Interviewer: What is the target, and where does the binder sit on it?

Designer: It is a bacterial Nudix hydrolase domain-containing protein. The binder, an antibody Fv, covers loops bearing acidic side chains, some neighbouring strand residues and one face of a helix. All structures and binding outcomes here come from computation, not measurement.

Interviewer: The target sequence is: MYTYKYPRPALTVDCAVFCKLDSKLYVLLIQRANAPFQDSWAFPGGFVDMDEDIEVAAYRELKEETGFVGFGLKQFKTYGAVNRDPRGRTVSVVYTGTIVSNELPIVKGDDDAKQAKWIDLEKIPDLAFDHDQIMADILKQL

The starting VH and VL, each numbered sequentially along its chain, are: VH: QVQLVQSGAEVKKPGASVKVSCKAFGYGVNSPKVHWVRQAPGQGLEWVGWIHALWGLTNYAQKFQGRVTMTRDTSISTAYMELSRLRSDDTAVYYCARRNKINVHVFIWGQGTMVTVSS VL: DIQMTQSPSSVSASVGDRVTIACRASESINNFLNWYQQRPGKAPQLLIYAASNLQSGVPSRFSGSGSGTDFTLTINSLQPEDFATYYCQQHDDRKLTFGGGTKLEIK

This is the structural model for those sequences.
């Protein structure tokens, strides 16, 4: 437990990772195991640890939740809308990356992610938090 | 709490078109996909398709391909379903539905719009 | 596309009876299965979500079970207000697919 003199928002990272395969675009998503947004799909991500650089957290969360060892992640944008996370005041730094492959990389969920899957963007599920908006913003720049 | 309010009942002749609206009211967290479902008198529930309110991407049931068009106007939080070349067997109550974002299993339904197709 | 097979199509029962309705998906839908109750002239009302969770305000005599492909709605000790049509609904493949319905009639 940490105690602070001044109120602080929590900091998270989210990883929007894409795979181009056979003229289709896939995104790596996890199915959330726990509330909030239980059973909803979301970008892999999580809280940044106190002694951890933000970029390190992005790679760590991606590997932990999906087994995918990412490379070339770039910081995309920070999302800080006051009510974006029902757990409390939370700011997320979004990282993105795209690979080109002749097959979808193997992925696997963990205890906090029921499933991890590459999902065809044309068949995209509803997303947790503000992740539908994050996706829209990323796709505008691809 | 979000509510979905649909346009009023319509009576149409065979061969005409109908356009049903579904407007979202209130503040809350709802999925951007708007589903459309219909129910003919004495029959079960039948999925027509969805439109993604942010992107305009659509997905229609095979039965309705070529006759249904879904659109939206984000400035007034409204989705539309238009069904063309109407037949008597298109007589049904048409519902819109959106998934609750916080509980992904729960859907919020509009009140339904009765469309009657008769000569 | 995922097809939902619901049985029986109708049931005749008395107040106080126990009724079981089955729903089968053509492929696994995990727990993405809802049960709705529809009374004549009314919109469908959610009873059970995520296969087994009671919606707020739904009496405890209703219960749902199953996962994957086989699901069951059970009504213990039927009440007069329970005579209605029941639908299962899947939402796993980003579409909504409904069972054919089960009409529960008073004997």
């Amino acid at each position: 437990m940490y105690t602070y003199k001044y109120p602080r928002p929590a900091l998270t990272v989210d990883c929007a990772v894409f795979c181009k395969l056979d003229s289709k675009l896939y995104v790596l998503l996890i199915q959330r195991a726990n509330a909030p947004f239980q059973d909803s799909w979301a970008f892999p991500g999580g809280f940044v640890d106190m002694d951890e650089d933000i970029e390190v957290a992005a790679y760590r969360e991606l590997k932990e939740e999906t087994g995918f060892v990412g490379f070339g992640l770039k910081q995309f944008k920070t999302y800080g809308a006051v009510n974006r996370d029902p757990r409390g005041r939370t700011v997320s730094v979004v990282y993105t990356g795209t690979i080109v492959s002749n097959e979808l990389p193997i992925v696997k969920g963990d205890d906090d992610a029921k499933q991890a899957k590459w999902i065809d963007l044309e068949k995209i599920p509803d997303l947790a938090f503000d992740h539908d908006q994050i996706m829209a913003d990323i796709l505008k720049q691809l | 709490q979000v509510q979905l309010v649909q346009s009023g009942a319509e009576v149409k002749k065979p061969g005409a078109s109908v356009k049903v609206s579904c407007k979202a009211f209130g503040y809350g967290v709802n999925s951007p996909k708007v589903h459309w479902v219909r129910q003919a008198p004495g029959q079960g529930l039948e999925w027509v398709g969805w439109i993604h309110a942010l992107w305009g991407l659509t997905n229609y049931a095979q039965k309705f391909q070529g006759r249904v068009t879904m659109t939206r106007d984000t400035s007034i939080s409204t989705a539309y379903m238009e069904l063309s070349r109407l037949r008597s067997d298109d007589t049904a109550v048409y519902y819109c539905a959106r998934r609750n974002k916080i509980n992904v299993h729960v859907f919020i339904w509009g009140q339904g719009t009765m469309v009657t197709v008769s000569s | 596309d995922i097809q939902m097979t619901q049985s029986p199509s109708s049931v005749s029962a008395s107040v106080g009876d126990r009724v079981t309705i089955a729903c089968r998906a053509s492929e696994s839908i995990n727990n993405f299965l809802n049960w709705y109750q529809q009374r004549p002239g009314k919109a469908p009302q959610l009873l059970i979500y995520a296969a087994s969770n009671l919606q707020s305000g739904v009496p405890s005599r209703f219960s749902g079970s199953g996962s994957g492909t086989d699901f069951t709605l059970t009504i213990n000790s039927l009440q007069p207000e329970d005579f209605a049509t029941y639908y299962c609904q899947q939402h796993d493949d980003r579409k909504l697919t409904f069972g054919g319905g089960t009409k529960l009639e008073i004997k």

The first candidate swaps K to Q at VH position 33 and R to L at VL position 94. Will the target be bound less tightly?

Designer: No, more tightly, by prediction. VH Q33 keeps the lysine's hydrogen bond to the backbone of target I124 and adds one from its own backbone to target D126. VL L94 gives up the arginine's hydrogen bond to the backbone of target K123 and rests against the nonpolar I124 and P125. Either swap could be responsible, and both enter the incumbent, the best design so far.

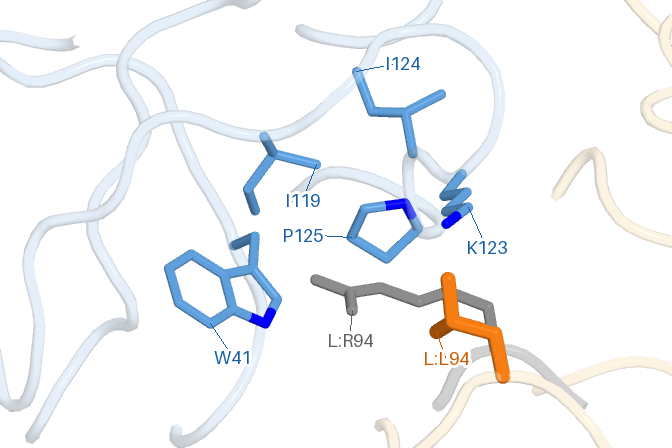
R to L at VL position 94 beside target K123, I124 and P125, with the old side chain gray, the new one orange and target residues blue. Here and below, any dashes link polar atoms that lie close in one sampled model; some don't hold up in repeat predictions, and the text doesn't count them.

Interviewer: Does S to K at VH position 31 strengthen binding?

Designer: Yes, it strengthens predicted binding, and the swap is kept. In CDR-H1, serine only grazes target D126. Lysine lies along D126, hydrogen-bonds to the backbone of target L127 and forms a salt bridge with target D132. Its reach and positive charge probably suit this acidic patch, even though VH K101 loses its hydrogen bonds to the target backbone.

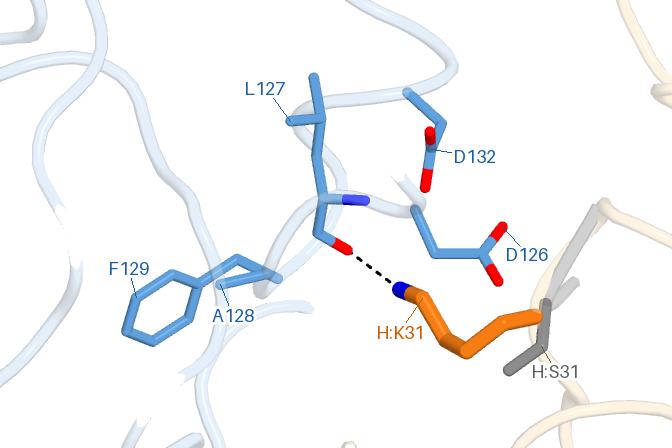
S to K at VH position 31, with target D126, L127, F129 and D132.

Interviewer: Does P to H at VH position 32 leave binding intact?

Designer: No, it impairs modelled binding, so proline stays. Proline sits against target D132, whereas histidine merely brushes D126. The salt bridges from VH K31 and VH R99 also disappear, suggesting that the rigid proline helps hold nearby charges in place.

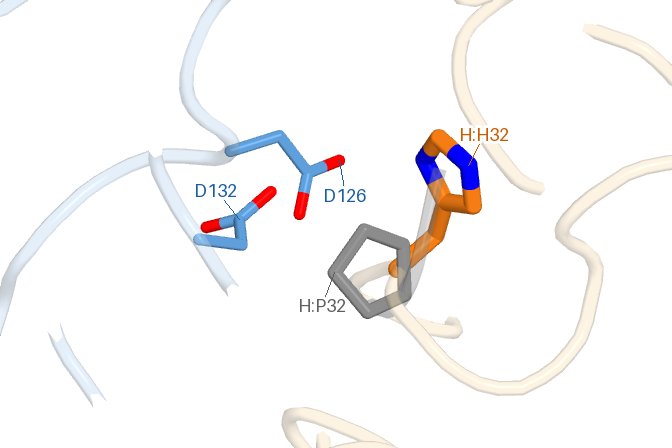
P to H at VH position 32, with target D126 and D132.

Interviewer: Is V to L at VH position 104 likely to gain or lose affinity?

Designer: Likely to lose it, the prediction says. Valine in CDR-H3 nestles against target D39 and S40. Leucine keeps S40 and reaches F37, D126 and L127, but leaves D39. Touching more residues need not mean fitting better, and the incumbent keeps valine.

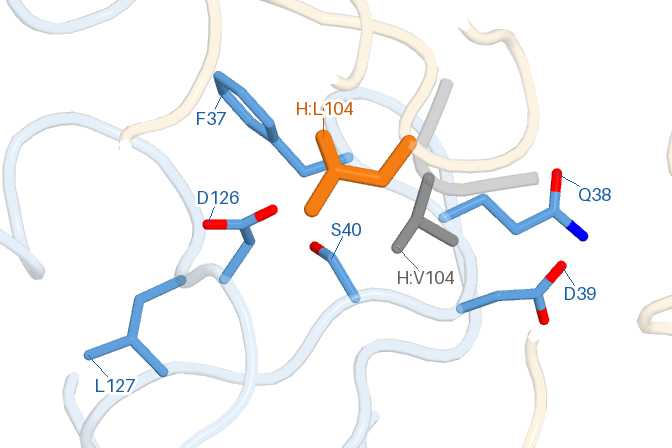
V to L at VH position 104, with target F37, D39, S40, D126 and L127.

Interviewer: Will the target be bound less tightly after Q to S at VH position 33 and V to Q at VH position 104?

Designer: Yes, less tightly in the model, and neither is kept. VH S33 hydrogen-bonds to target D126 but lacks glutamine's bond to the I124 backbone, and VL L94 loses contact with target I124 and P125. VH Q104 retains valine's partners and adds a hydrogen bond to the backbone of target D39. The losses around I124 may outweigh the new bonds, but the two swaps cannot be judged separately.

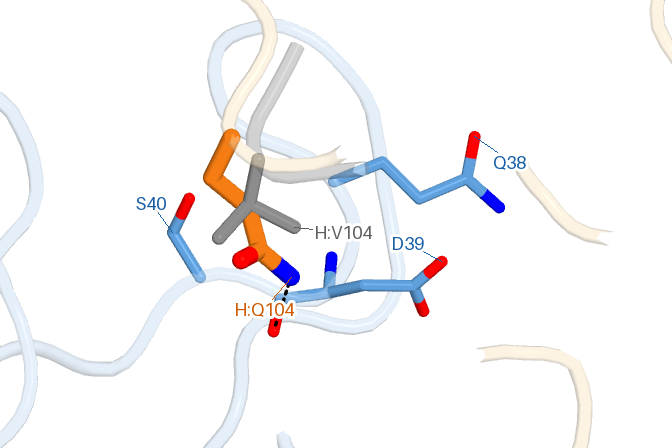
V to Q at VH position 104, with target Q38, D39 and S40.

Interviewer: Does F to Y at VL position 32 strengthen binding?

Designer: No, computed binding gets weaker. This CDR-L1 phenylalanine leans on target Q31. Tyrosine hydrogen-bonds to it instead, while VL L94 slips off target I124. The new bond may not repay the cost of taking water from the polar groups. Phenylalanine stays.

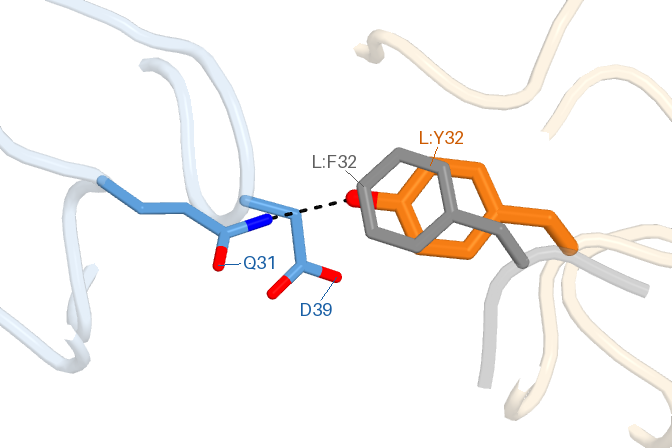
F to Y at VL position 32, with target Q31 and D39.

Interviewer: Does H to T at VH position 105 leave binding intact?

Designer: No, it is predicted to impair binding severely. Histidine in CDR-H3 both touches and hydrogen-bonds to target D39. Threonine may be too short to do that, but its placement is too uncertain to say what it contacts. The incumbent stands.

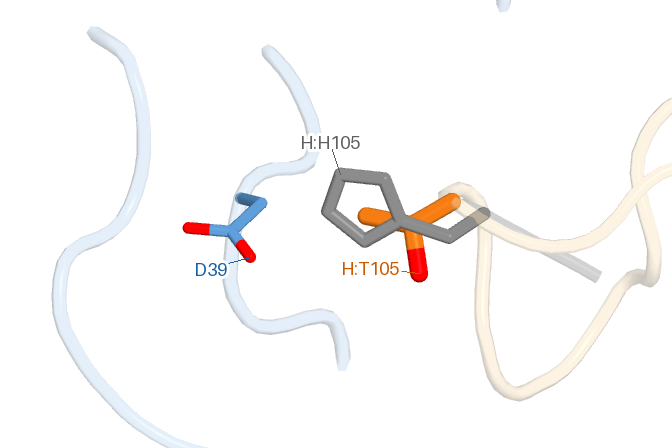
H to T at VH position 105, with target D39.

Interviewer: How do you assess I to L at VH position 102: a gain or a loss of affinity?

Designer: Likely neither; predicted affinity holds. Both side chains lie against the ring of target F37, and these similarly sized hydrocarbons seem to do that equally well. With no clear gain, isoleucine stays.

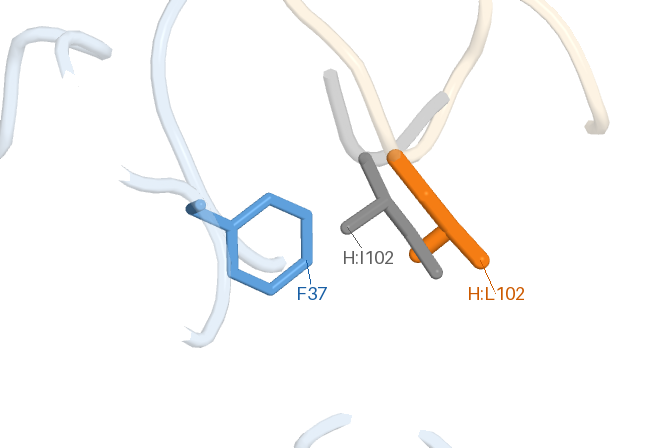
I to L at VH position 102, with target F37.

Interviewer: Will the target be bound less tightly after W to L at VH position 55?

Designer: No, far more tightly by prediction, and this candidate becomes the incumbent. Tryptophan in CDR-H2 contacts target I124, M135 and A136. Leucine settles against A136 and L139, about one helical turn apart. The patch is nonpolar, and I infer that a smaller, branched side chain fits it better than a broad, rigid ring.

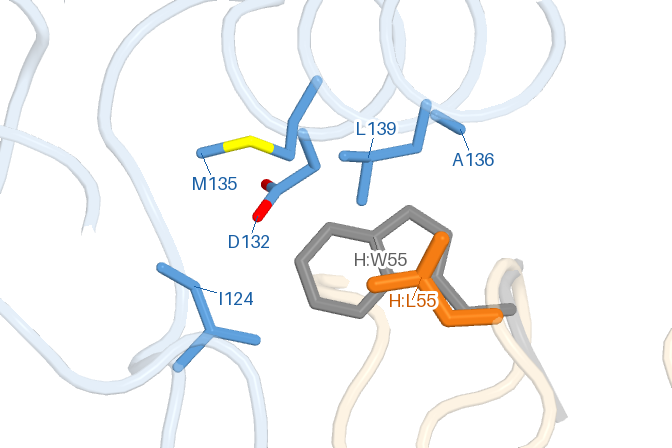
W to L at VH position 55, with target I124, M135, A136 and L139.

Interviewer: Do L to Q at VH position 57 and V to L at VH position 104 together strengthen binding?

Designer: No, modelled binding gets weaker, and both are dropped. VH Q57 keeps leucine's contact with target E122 and adds a hydrogen bond to the L121 backbone. VH L104 again leaves target D39 for F37, D126 and L127, while VH I102 loses F37. Since the swap at 104 is unfavorable alone, it is the likelier cause, and the effect of Q57 remains unknown.

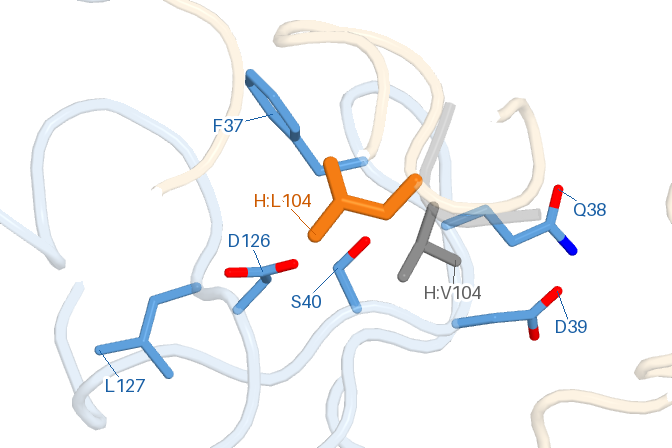
V to L at VH position 104, with target F37, D39, S40, D126 and L127.

Interviewer: Does L to N at VH position 55 leave binding intact?

Designer: No, it impairs predicted binding. Asparagine gives up target A136 and L139 without finding a lasting partner, and VH L57 loses target E122. Asparagine is close to leucine in shape but polar, so this patch appears to need nonpolar character as well as modest size. Leucine stays.

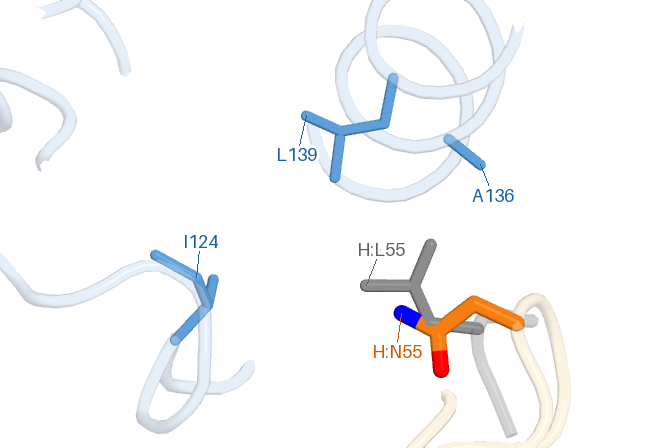
L to N at VH position 55, with target I124, A136 and L139.

Interviewer: Is a candidate with V to R at VH position 104 likely to gain or lose affinity?

Designer: It is expected to lose affinity, so valine remains. Arginine touches target D39 and S40 as valine does, with no salt bridge to D39, and VH Q33 picks up target P125. Those contacts do not explain the loss. Taken with leucine and glutamine, the result suggests that longer side chains fit poorly here.

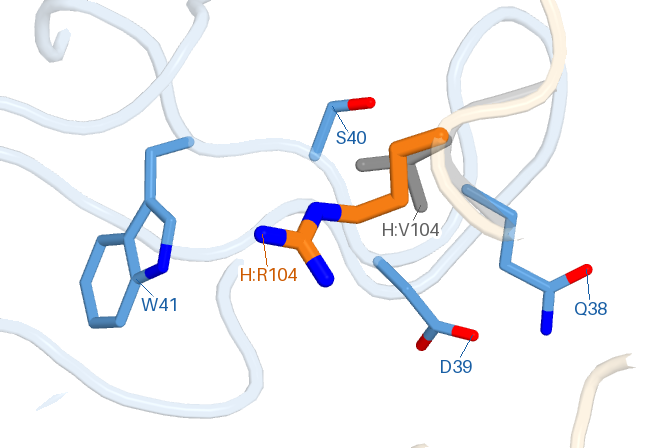
V to R at VH position 104, with target Q38, D39, S40 and W41.

Interviewer: Will the target be bound less tightly after L to N at VH position 54 and L to W at VH position 55?

Designer: Yes, far less tightly in the model, and neither is kept. VH L54 rests on target D132, whereas asparagine only skims D132, Q133 and A136. VH W55 returns to target I124, M135 and A136, abandoning L139. Given the earlier gap between tryptophan and leucine, that reversal could explain much of the drop, so the cost of N54 is unclear.

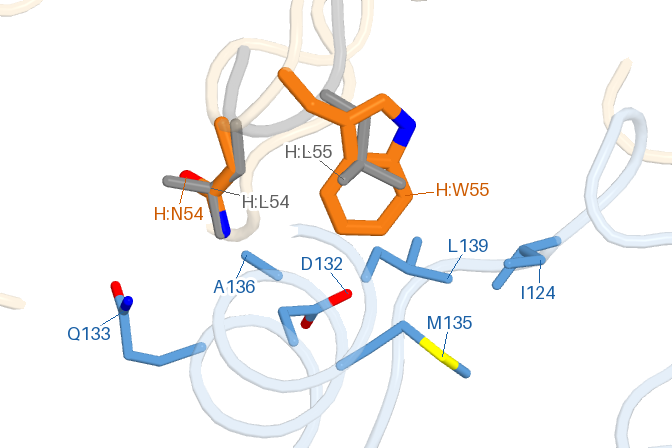
L to N at VH position 54 and L to W at VH position 55, with target I124, D132, M135, A136 and L139.

Interviewer: Does I to E at VH position 102 strengthen binding?

Designer: No, computed binding stays about the same. Glutamate keeps the contact with target F37 and also reaches P86. Its methylene groups may provide what isoleucine and leucine do, with the charge tolerated. The incumbent is unchanged.

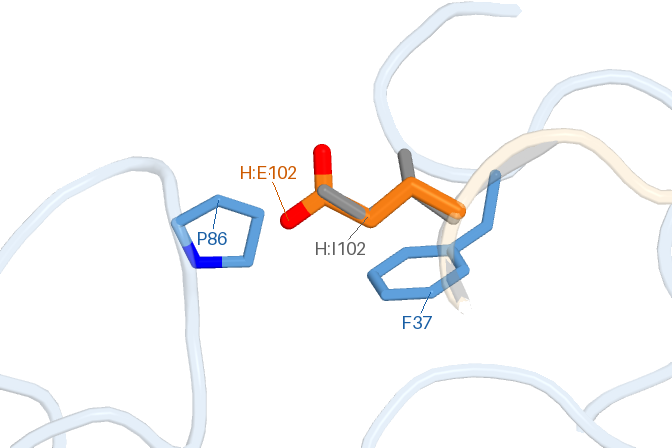
I to E at VH position 102, with target F37 and P86.

Interviewer: Does R to N at VH position 99 leave binding intact?

Designer: No, predicted binding suffers greatly. Arginine in CDR-H3 lies against target D126 and forms a salt bridge with it. The short, neutral asparagine scarcely reaches D126, and VH L57 also loses target E122. The missing charge pair is the probable cause, and arginine stays.

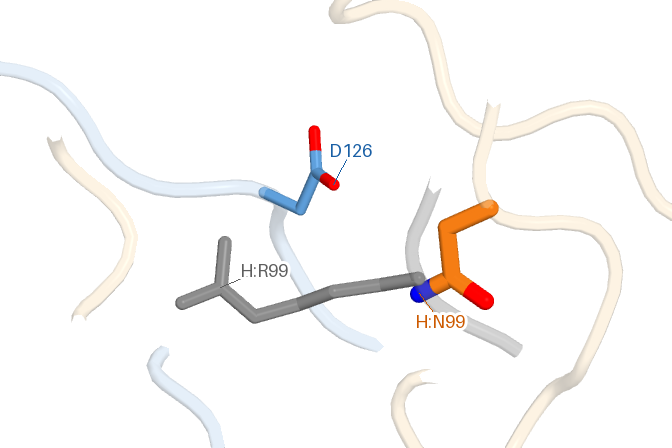
R to N at VH position 99, with target D126.

Interviewer: Which candidate ranks best overall?

Designer: The one carrying VH K31, Q33 and L55 with VL L94. Its predicted binding is far better than the starting design's, and its interface is modelled with confidence. Its sequence is: VH: QVQLVQSGAEVKKPGASVKVSCKAFGYGVNKPQVHWVRQAPGQGLEWVGWIHALLGLTNYAQKFQGRVTMTRDTSISTAYMELSRLRSDDTAVYYCARRNKINVHVFIWGQGTMVTVSS VL: DIQMTQSPSSVSASVGDRVTIACRASESINNFLNWYQQRPGKAPQLLIYAASNLQSGVPSRFSGSGSGTDFTLTINSLQPEDFATYYCQQHDDLKLTFGGGTKLEIK

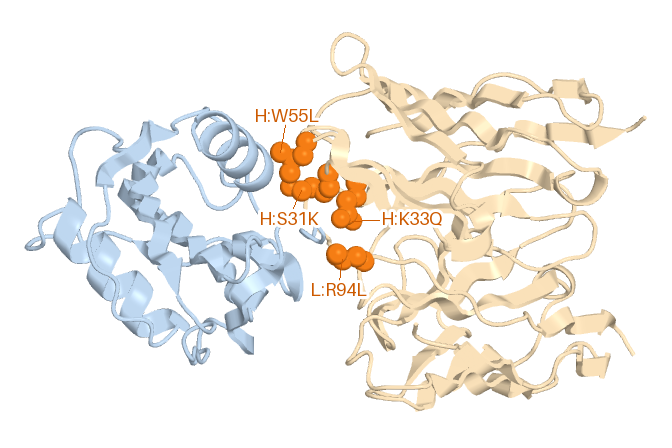
The whole final complex, with the target pale blue, the binder pale orange and side chains that differ from the start as orange spheres.

Interviewer: What does this target want from a binder?

Designer: The predictions favor long, positive side chains at VH 31 and 99, paired with target D132 and D126 respectively, and histidine at VH 105 to hydrogen-bond with target D39. They favor a medium-sized nonpolar residue at VH 55 against the target helix, compact valine at VH 104, proline at VH 32 and phenylalanine over tyrosine at VL 32. VH Q33 and VL L94 are supported as a pair, while VH 102 accepts isoleucine, leucine or glutamate.

They argue against a bulky ring or a polar group at VH 55, longer side chains at VH 104, and short replacements at VH 99 or 105. They also give little reason to add a hydrogen bond where it costs existing nonpolar packing.